# Reading an antibody interface on a Halobacteriales monooxygenase

The starting design is an antibody Fv that sits across helices and loops of antibiotic biosynthesis monooxygenase from Halobacteriales. Every structure and binding effect described here is computed, not measured.

Target: MLVVANHLPVAPEHEADFVELFEERVAQLGGRSGLEKVEILRQREGNQFVVQAYWESRDAFEQWRDSDDFVAAHADLPSEMFTGQNRLEIYDLAAVFEPDA

Starting design: VH: QVQLPESGPRLVKPSETLSLTCSVSGESISISRAYLTWIRQHPGKGLEWIGNIYREKFKSYSPSLKTRLTISIDTSKNQFYLRLNSATAADTAVYYCARGIWYIRGGSTYLDGMDVWGQGTTVTVSS VL: DIVMTQSPLSLPVTPGEPASISCRSSQSLLNQFGITKLDWYLQKPGQSPQLLIYLDSYRYSGVPDRFSGSGSGTYFTLKISRVEAEDVGVYYCMQGLKPPYTFGQGTKVEIK

Here is the predicted structure of the unmutated complex.
Amino acid sequence: MLVVANHLPVAPEHEADFVELFEERVAQLGGRSGLEKVEILRQREGNQFVVQAYWESRDAFEQWRDSDDFVAAHADLPSEMFTGQNRLEIYDLAAVFEPDA
Amino acid sequence: QVQLPESGPRLVKPSETLSLTCSVSGESISISRAYLTWIRQHPGKGLEWIGNIYREKFKSYSPSLKTRLTISIDTSKNQFYLRLNSATAADTAVYYCARGIWYIRGGSTYLDGMDVWGQGTTVTVSS
Amino acid sequence: DIVMTQSPLSLPVTPGEPASISCRSSQSLLNQFGITKLDWYLQKPGQSPQLLIYLDSYRYSGVPDRFSGSGSGTYFTLKISRVEAEDVGVYYCMQGLKPPYTFGQGTKVEIK
Repeated sequence: MLVVANHLPVAPEHEADFVELFEERVAQLGGRSGLEKVEILRQREGNQFVVQAYWESRDAFEQWRDSDDFVAAHADLPSEMFTGQNRLEIYDLAAVFEPDA
Repeated sequence: QVQLPESGPRLVKPSETLSLTCSVSGESISISRAYLTWIRQHPGKGLEWIGNIYREKFKSYSPSLKTRLTISIDTSKNQFYLRLNSATAADTAVYYCARGIWYIRGGSTYLDGMDVWGQGTTVTVSS
Repeated sequence: DIVMTQSPLSLPVTPGEPASISCRSSQSLLNQFGITKLDWYLQKPGQSPQLLIYLDSYRYSGVPDRFSGSGSGTYFTLKISRVEAEDVGVYYCMQGLKPPYTFGQGTKVEIK
């Protein structure tokens, strides 16, 4: 399991717009092979969002990253929505612990 | 198949308002999620971006025109508008409406550029 | 504002020969996701501009494969592998990264 976390500084006046636009893009990924889950995280104090995607494998993520669908999802985002450079971090999922219900 | 004819007065007096309409045919503005853009070209000069609107809510205006400029949309008429107040001779130009499709679900390829342009309309600001 | 500077401004060409137009931006045209926001347009005499290349290197539908775009960061090139008579007109690069979106000054291509 590969976890890809994209850290995005979003202008405060555009936070609702950011969630709307990224939800639309995530919906367009629906049914894509190897994508398990996507989370959009908003920093409680600050202006950071994290778009965190869970991929079955590195190959599945790279196939999407190199696709025209990736370009389509990322080219049309208004630049004024962001206050700075993104930061991409990639992890291997090391462990999952499910609390006893 | 998509067309963007521009219309409006060809002659505008100084201090009056320059008003143009872009009539979109062959697609719905509210469904296509396109950037709708006004571009102008002064006599013998290059292209100048004036302003655009994306997803009916993200508006951007050229800073040099911002205080005089309004861009708006009427989705029920499938029309896109330019209003430029307090016209001067410096506003004399050919005005183009253009659109770009970034992504359309259901078979359209991704596109960032302005792929459809109107024929242009010449506006002269003169006393 | 991002300034776009084209070279040359006038390009006389012989049909069948290659041609190259350069465009330089005053700052990087990469967006937050590594996408290059640079397009190329052709305005043929008496016509509206038409899209040739988008996002640096993607050829628009119906544009002949003799046209190609390439570049990195702040320097971009449009190439025509074999110029044809129908390729005459004014070529513009445009940045789509930040408002105000800006064009280069234009390169007039004409047959010698």

Numbering is sequential along each chain. Antibody residues are marked heavy or light; unmarked residues are the target's.

Heavy R33, heavy R55 and heavy K57 form salt bridges along an acidic helix face made of D17, E20 and E24, with heavy F58 alongside. CDR-H3 lies over V71, A72 and D76, while light F33 settles among L8, F22, H74, L77 and F82. Each candidate is built on the running best.

## Heavy S28P

Heavy S28P gives a predicted better binder than the start and is kept. Neither serine nor proline makes a lasting target contact here. Proline may steady CDR-H1, but the contacts don't explain the gain.

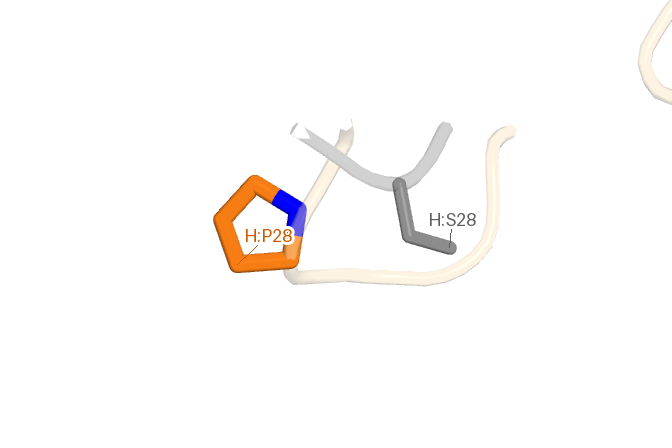
Heavy S28P, with no target residue near enough to draw; close-ups show old side chains gray, new ones orange and target residues blue. Each close-up shows one of several predicted models, with close polar atoms joined by dashes; some don't hold up in repeat predictions, and the text doesn't count them.

## Heavy K57G + heavy G106S

If heavy K57G + heavy G106S is tested, it is expected to come out far behind the running best. Heavy K57 pairs with D17 and E20, while heavy G106 only grazes D69; after the swaps, the antibody cannot be placed reliably. Lost salt bridges and a looser CDR-H2 are plausible causes, though the serine could also contribute.

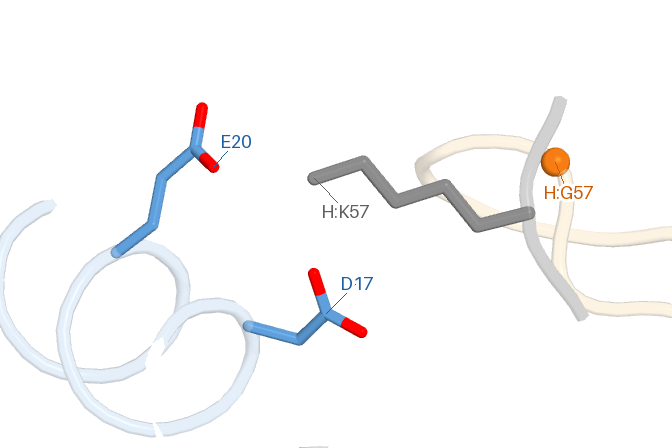
Heavy K57G beside target D17 and E20.

## Heavy D112S + light I35V

With heavy D112S + light I35V, predicted engagement is enhanced, and both swaps carry forward. Heavy S112 brushes A75, where the aspartate had no lasting contact. The smaller light V35 gives up F70 but keeps V71, H74 and A75, and light Q32 gains a hydrogen bond to the N86 backbone. Removing negative charge near D76 may help, although neither swap is tested alone.

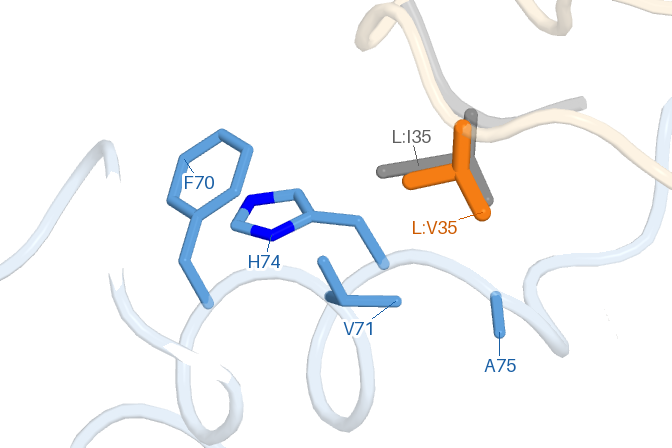
Light I35V with target F70, V71, H74 and A75.

## Light F33L + light Y58R

In the model, light F33L + light Y58R renders the binder far less sticky, leaving no trustworthy pose. In the running best, light F33 nestles among L8, H74, L77 and F82, and light Y58 hydrogen-bonds to D68 while leaning on V71. Leucine may underfill the pocket, and arginine may be a poor substitute for a flat ring.

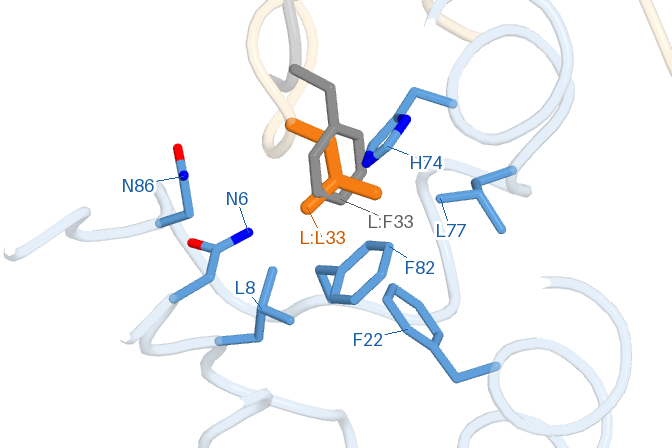
Light F33L among target L8, F22, H74, L77 and F82.

## Heavy F58N + heavy Y110V

For predicted binding, heavy F58N + heavy Y110V is far inferior to the running best. Heavy F58 normally covers H14, D17, P78 and E80, and heavy Y110 rests on A72. No convincing complex emerges without these rings. A small polar asparagine probably cannot replace the phenylalanine's broad surface, but the valine's share is unknown.

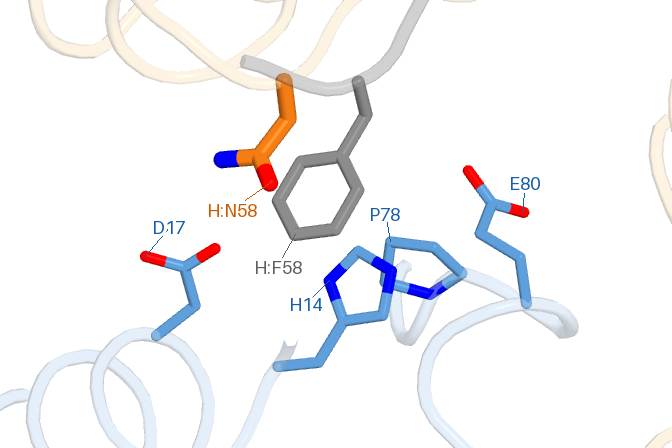
Heavy F58N with target H14, D17, P78 and E80.

## Heavy Y110R + heavy S112D

Introducing heavy Y110R + heavy S112D is predicted to lower binding. Arginine retains the tyrosine's contact with A72. The restored aspartate, however, replaces a serine that skims A75 and puts negative charge close to D76. Repulsion would fit the earlier gain when this aspartate was removed.

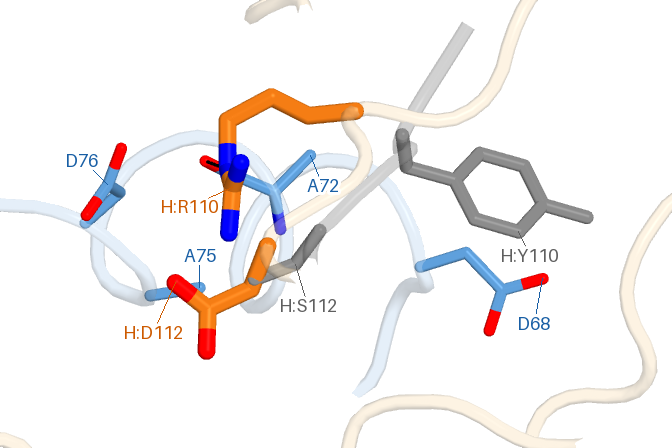
Heavy Y110R + heavy S112D with target D68, A72, A75 and D76.

## Heavy Y110K + light F33Y

Heavy Y110K + light F33Y is modelled as a far poorer binder than the running best, with no dependable pose. Lysine replaces the ring lying on A72, and tyrosine brings a hydroxyl to the largely nonpolar pocket of L8, H74, L77 and F82. Burying that hydroxyl could be costly, though either swap may be responsible.

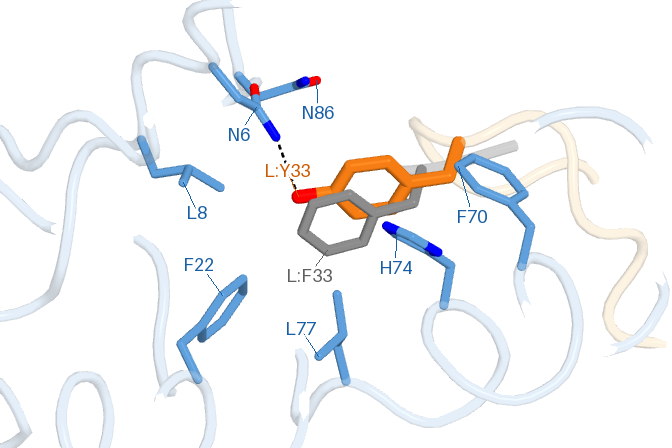
Light F33Y among target N6, L8, F22, F70, H74, L77 and N86.

## Heavy G106P + heavy Y110P

Heavy G106P + heavy Y110P is expected to come out ahead of the running best, and both prolines stay. Heavy P110 reaches D68 and V71 as well as the tyrosine's partner, A72. Heavy P106 grazes Q28, as glycine did, and also D69.

Their neighbours engage too. Heavy W102 gains contact with R25 and a hydrogen bond to the A72 backbone, and the heavy G107 backbone bonds to D69. Proline restricts backbone motion, so the pair may hold CDR-H3 in a shape that suits these helices.

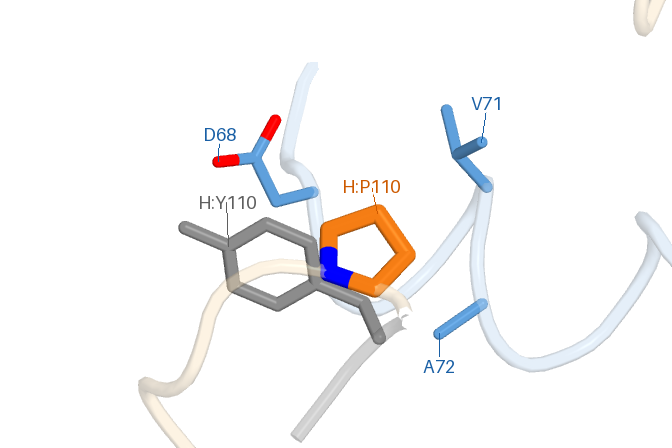
Heavy Y110P with target D68, V71 and A72.

## Heavy I104F + heavy L111E

If the binder takes on heavy I104F + heavy L111E, predicted engagement is simply preserved, so neither is kept. Heavy I104 touches A72 and A73 and bonds through its backbone to Q28. Phenylalanine loses that bond but spreads onto R25, Q28, L29 and D69, while light F33 picks up F22. Heavy position 111 only skims D76 either way. The wider contact brings no evident advantage.

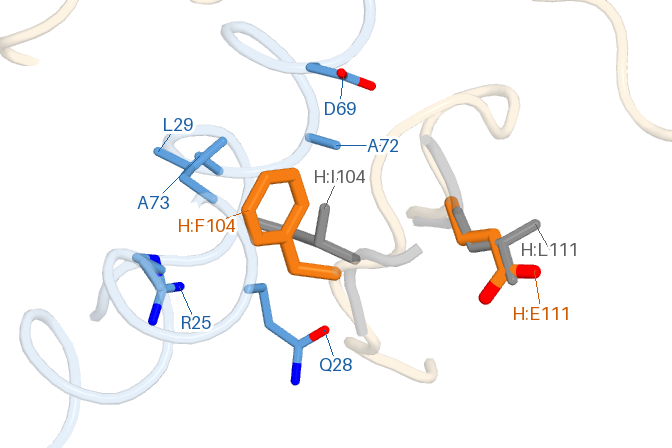
Heavy I104F + heavy L111E with target R25, Q28, L29, D69, A72 and A73.

## Heavy I104E + light Y58Q

Heavy I104E + light Y58Q leaves the modelled binder much less sticky. Glutamate lets go of Q28, A72 and A73, and glutamine loses the tyrosine's hold on D68 and V71. Heavy W102 also parts from R25 and A72. A carboxylate probably suits the alanine patch poorly, and glutamine lacks the ring that covered V71.

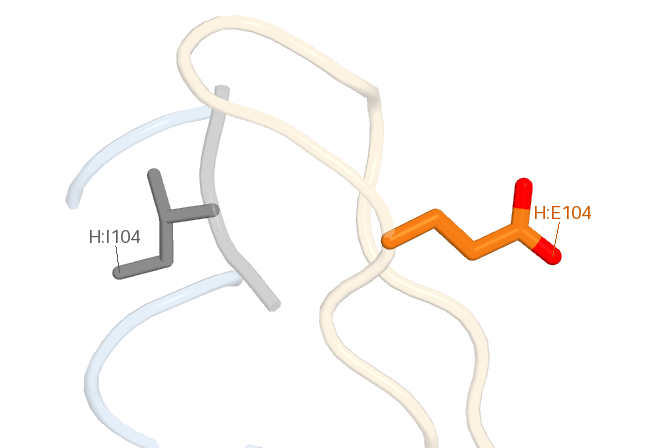
Heavy I104E, with the old binder laid onto the new pose and no target residue near enough to draw.

## Heavy I104L + heavy G107R

Heavy I104L + heavy G107R makes predicted binding inferior to the running best. Leucine keeps A72 but loses A73 and the backbone bond to Q28. Arginine preserves the glycine's backbone bond to D69 without adding a salt bridge. Altered branching or the loss of glycine's flexibility may disturb the loop's fit.

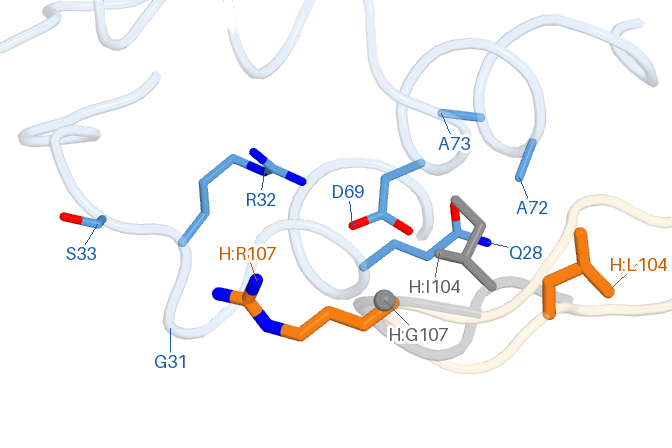
Heavy I104L + heavy G107R near target Q28, R32, D69, A72 and A73.

## Heavy R55S + heavy I104L

Introducing heavy R55S + heavy I104L sharply lowers computed binding. Serine loses the arginine's salt bridge to E24 and its contact with L21, and leucine again holds only A72. Elsewhere, heavy Y35 releases D76 and heavy K57 loses its bridge to D17, although heavy F58 gains M81 and heavy W102 gains P78. The drop exceeds that of the other leucine candidate, which suggests, without proving, that heavy R55 anchors this side.

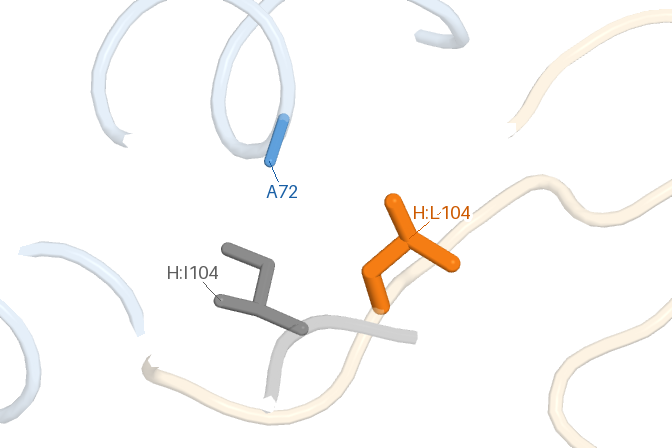
Heavy I104L beside target A72, with the old binder laid onto the new pose.

## Heavy I101G + light Y60A

Heavy I101G + light Y60A yields a predicted better binder and becomes the running best. Neither original residue contacts the target steadily; afterwards the glycine just reaches D76 and the alanine stays clear. Heavy Y103 gains Q28, but heavy W102 loses R25 and its bond to A72, and heavy R55 approaches the like-charged R25. These mixed changes don't account for the improvement.

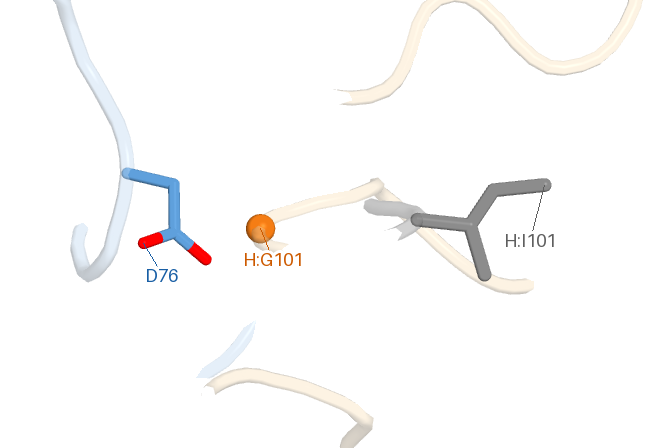
Heavy I101G beside target D76, with the old binder laid onto the new pose.

## Heavy K57S + light Q32M

Heavy K57S + light Q32M is predicted to finish ahead of the running best and is carried forward. Serine replaces the lysine's salt bridge to D17 with a hydrogen bond, so positive charge appears dispensable here. Unlike the glycine tried earlier, it still offers a polar side chain.

Methionine gives up the glutamine's bond to the N86 backbone but lies along Q85 as well as F82 and N86, as a flexible nonpolar chain can. Heavy Y54 gains L21. D76 acquires a bond to the heavy W102 backbone while losing its links to heavy S112 and light K37. The credit belongs to the pair.

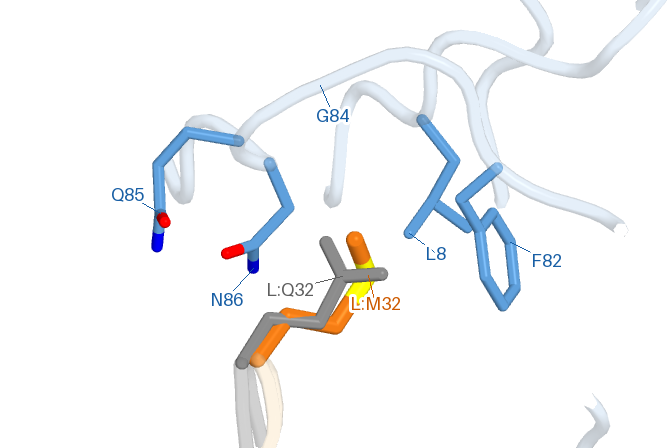
Light Q32M with target L8, F82, G84, Q85 and N86.

## Heavy S108Q + light K98E

With heavy S108Q + light K98E, modelled engagement is preserved and the running best stands. Glutamine loses the serine's faint touch on D69, and light position 98 grazes S79 with either charge. Both sites look peripheral. Heavy W102 gains E24, and heavy S112 and light K37 regain D76, without net benefit.

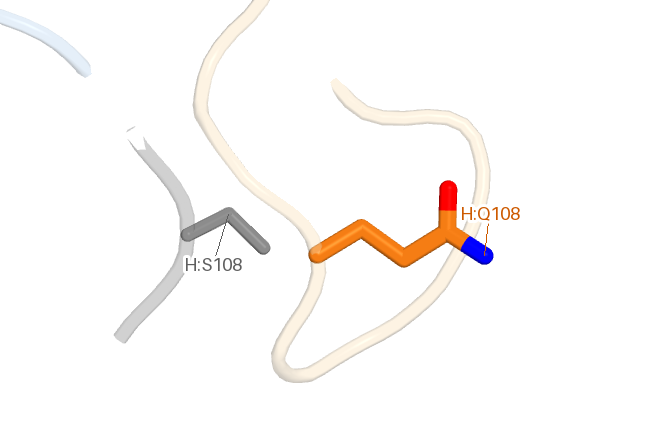
Heavy S108Q, with the old binder laid onto the new pose and no target residue near enough to draw.

## Heavy I104F + light K98E

Heavy I104F + light K98E makes the binder no more or less sticky in the prediction and is set aside. Heavy I104 by now only brushes Q28, whereas phenylalanine covers Q28, L29, D69, A72 and A73. The glutamate, like the lysine, scarcely meets S79. Heavy S112 and light K37 again recover D76.

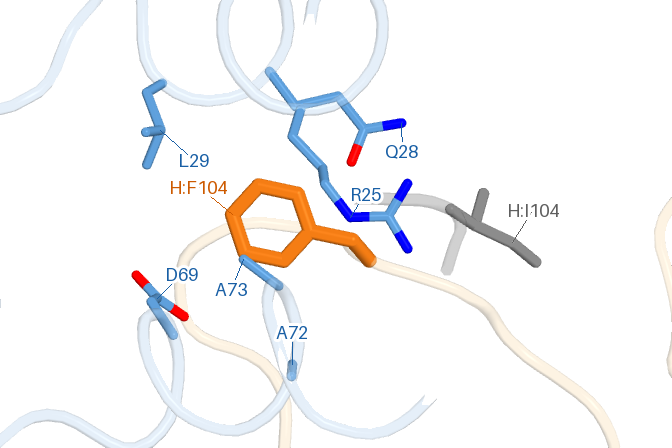
Heavy I104F with target R25, Q28, L29, D69, A72 and A73.

## Heavy I104F

Heavy I104F alone puts predicted binding on par with the running best and is not kept. The ring again turns a glancing contact with Q28 into broad coverage. D76 regains heavy S112 and light K37 but loses its bond to heavy W102. The patch seems to tolerate a ring without rewarding it.

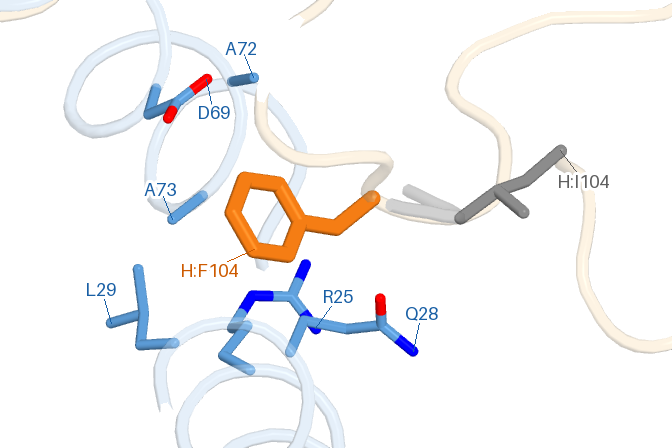
Heavy I104F alone, with target R25, Q28, L29, D69, A72 and A73.

## The final design and what the target wants

The overall best is the candidate that adds heavy K57S + light Q32M, and it is predicted to bind far better than the start. It also carries heavy S28P + I101G + G106P + Y110P + D112S and light I35V + Y60A.

Final design: VH: QVQLPESGPRLVKPSETLSLTCSVSGEPISISRAYLTWIRQHPGKGLEWIGNIYRESFKSYSPSLKTRLTISIDTSKNQFYLRLNSATAADTAVYYCARGGWYIRPGSTPLSGMDVWGQGTTVTVSS VL: DIVMTQSPLSLPVTPGEPASISCRSSQSLLNMFGVTKLDWYLQKPGQSPQLLIYLDSYRASGVPDRFSGSGSGTYFTLKISRVEAEDVGVYYCMQGLKPPYTFGQGTKVEIK

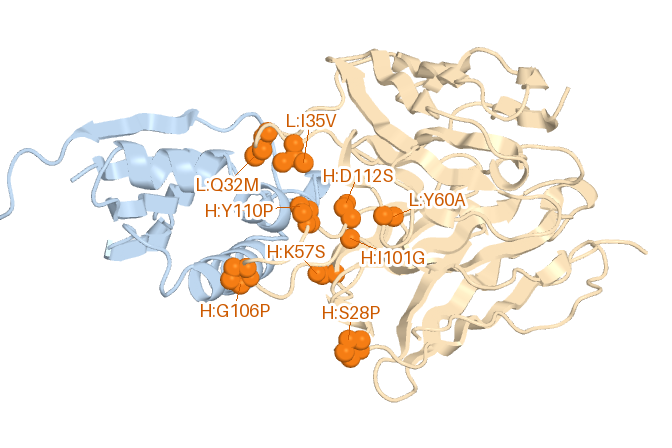
The final complex, with the target pale blue, the binder pale orange and side chains that differ from the start as orange spheres.

Most swaps come in pairs, so preferences at single positions remain inferences. Along the acidic helix, the predictions favor arginines at heavy 33 and 55 facing E24, and a polar partner for D17 at heavy 57, where serine suffices. They favor keeping the aromatic rings: light F33 in the L8, H74, L77 and F82 pocket, heavy F58 against H14 and P78, and light Y58 on D68 and V71. Nearby, light M32 and light V35 supply nonpolar contact.

In CDR-H3 they favor prolines at heavy 106 and 110, isoleucine or phenylalanine at heavy 104, and a small neutral residue at heavy 112, with heavy Y103 lying across R25, Q28, A72 and A73. They argue against acidic side chains at heavy 104 or 112, leucine at heavy 104, shortening heavy R55, and even conservative replacements of light F33.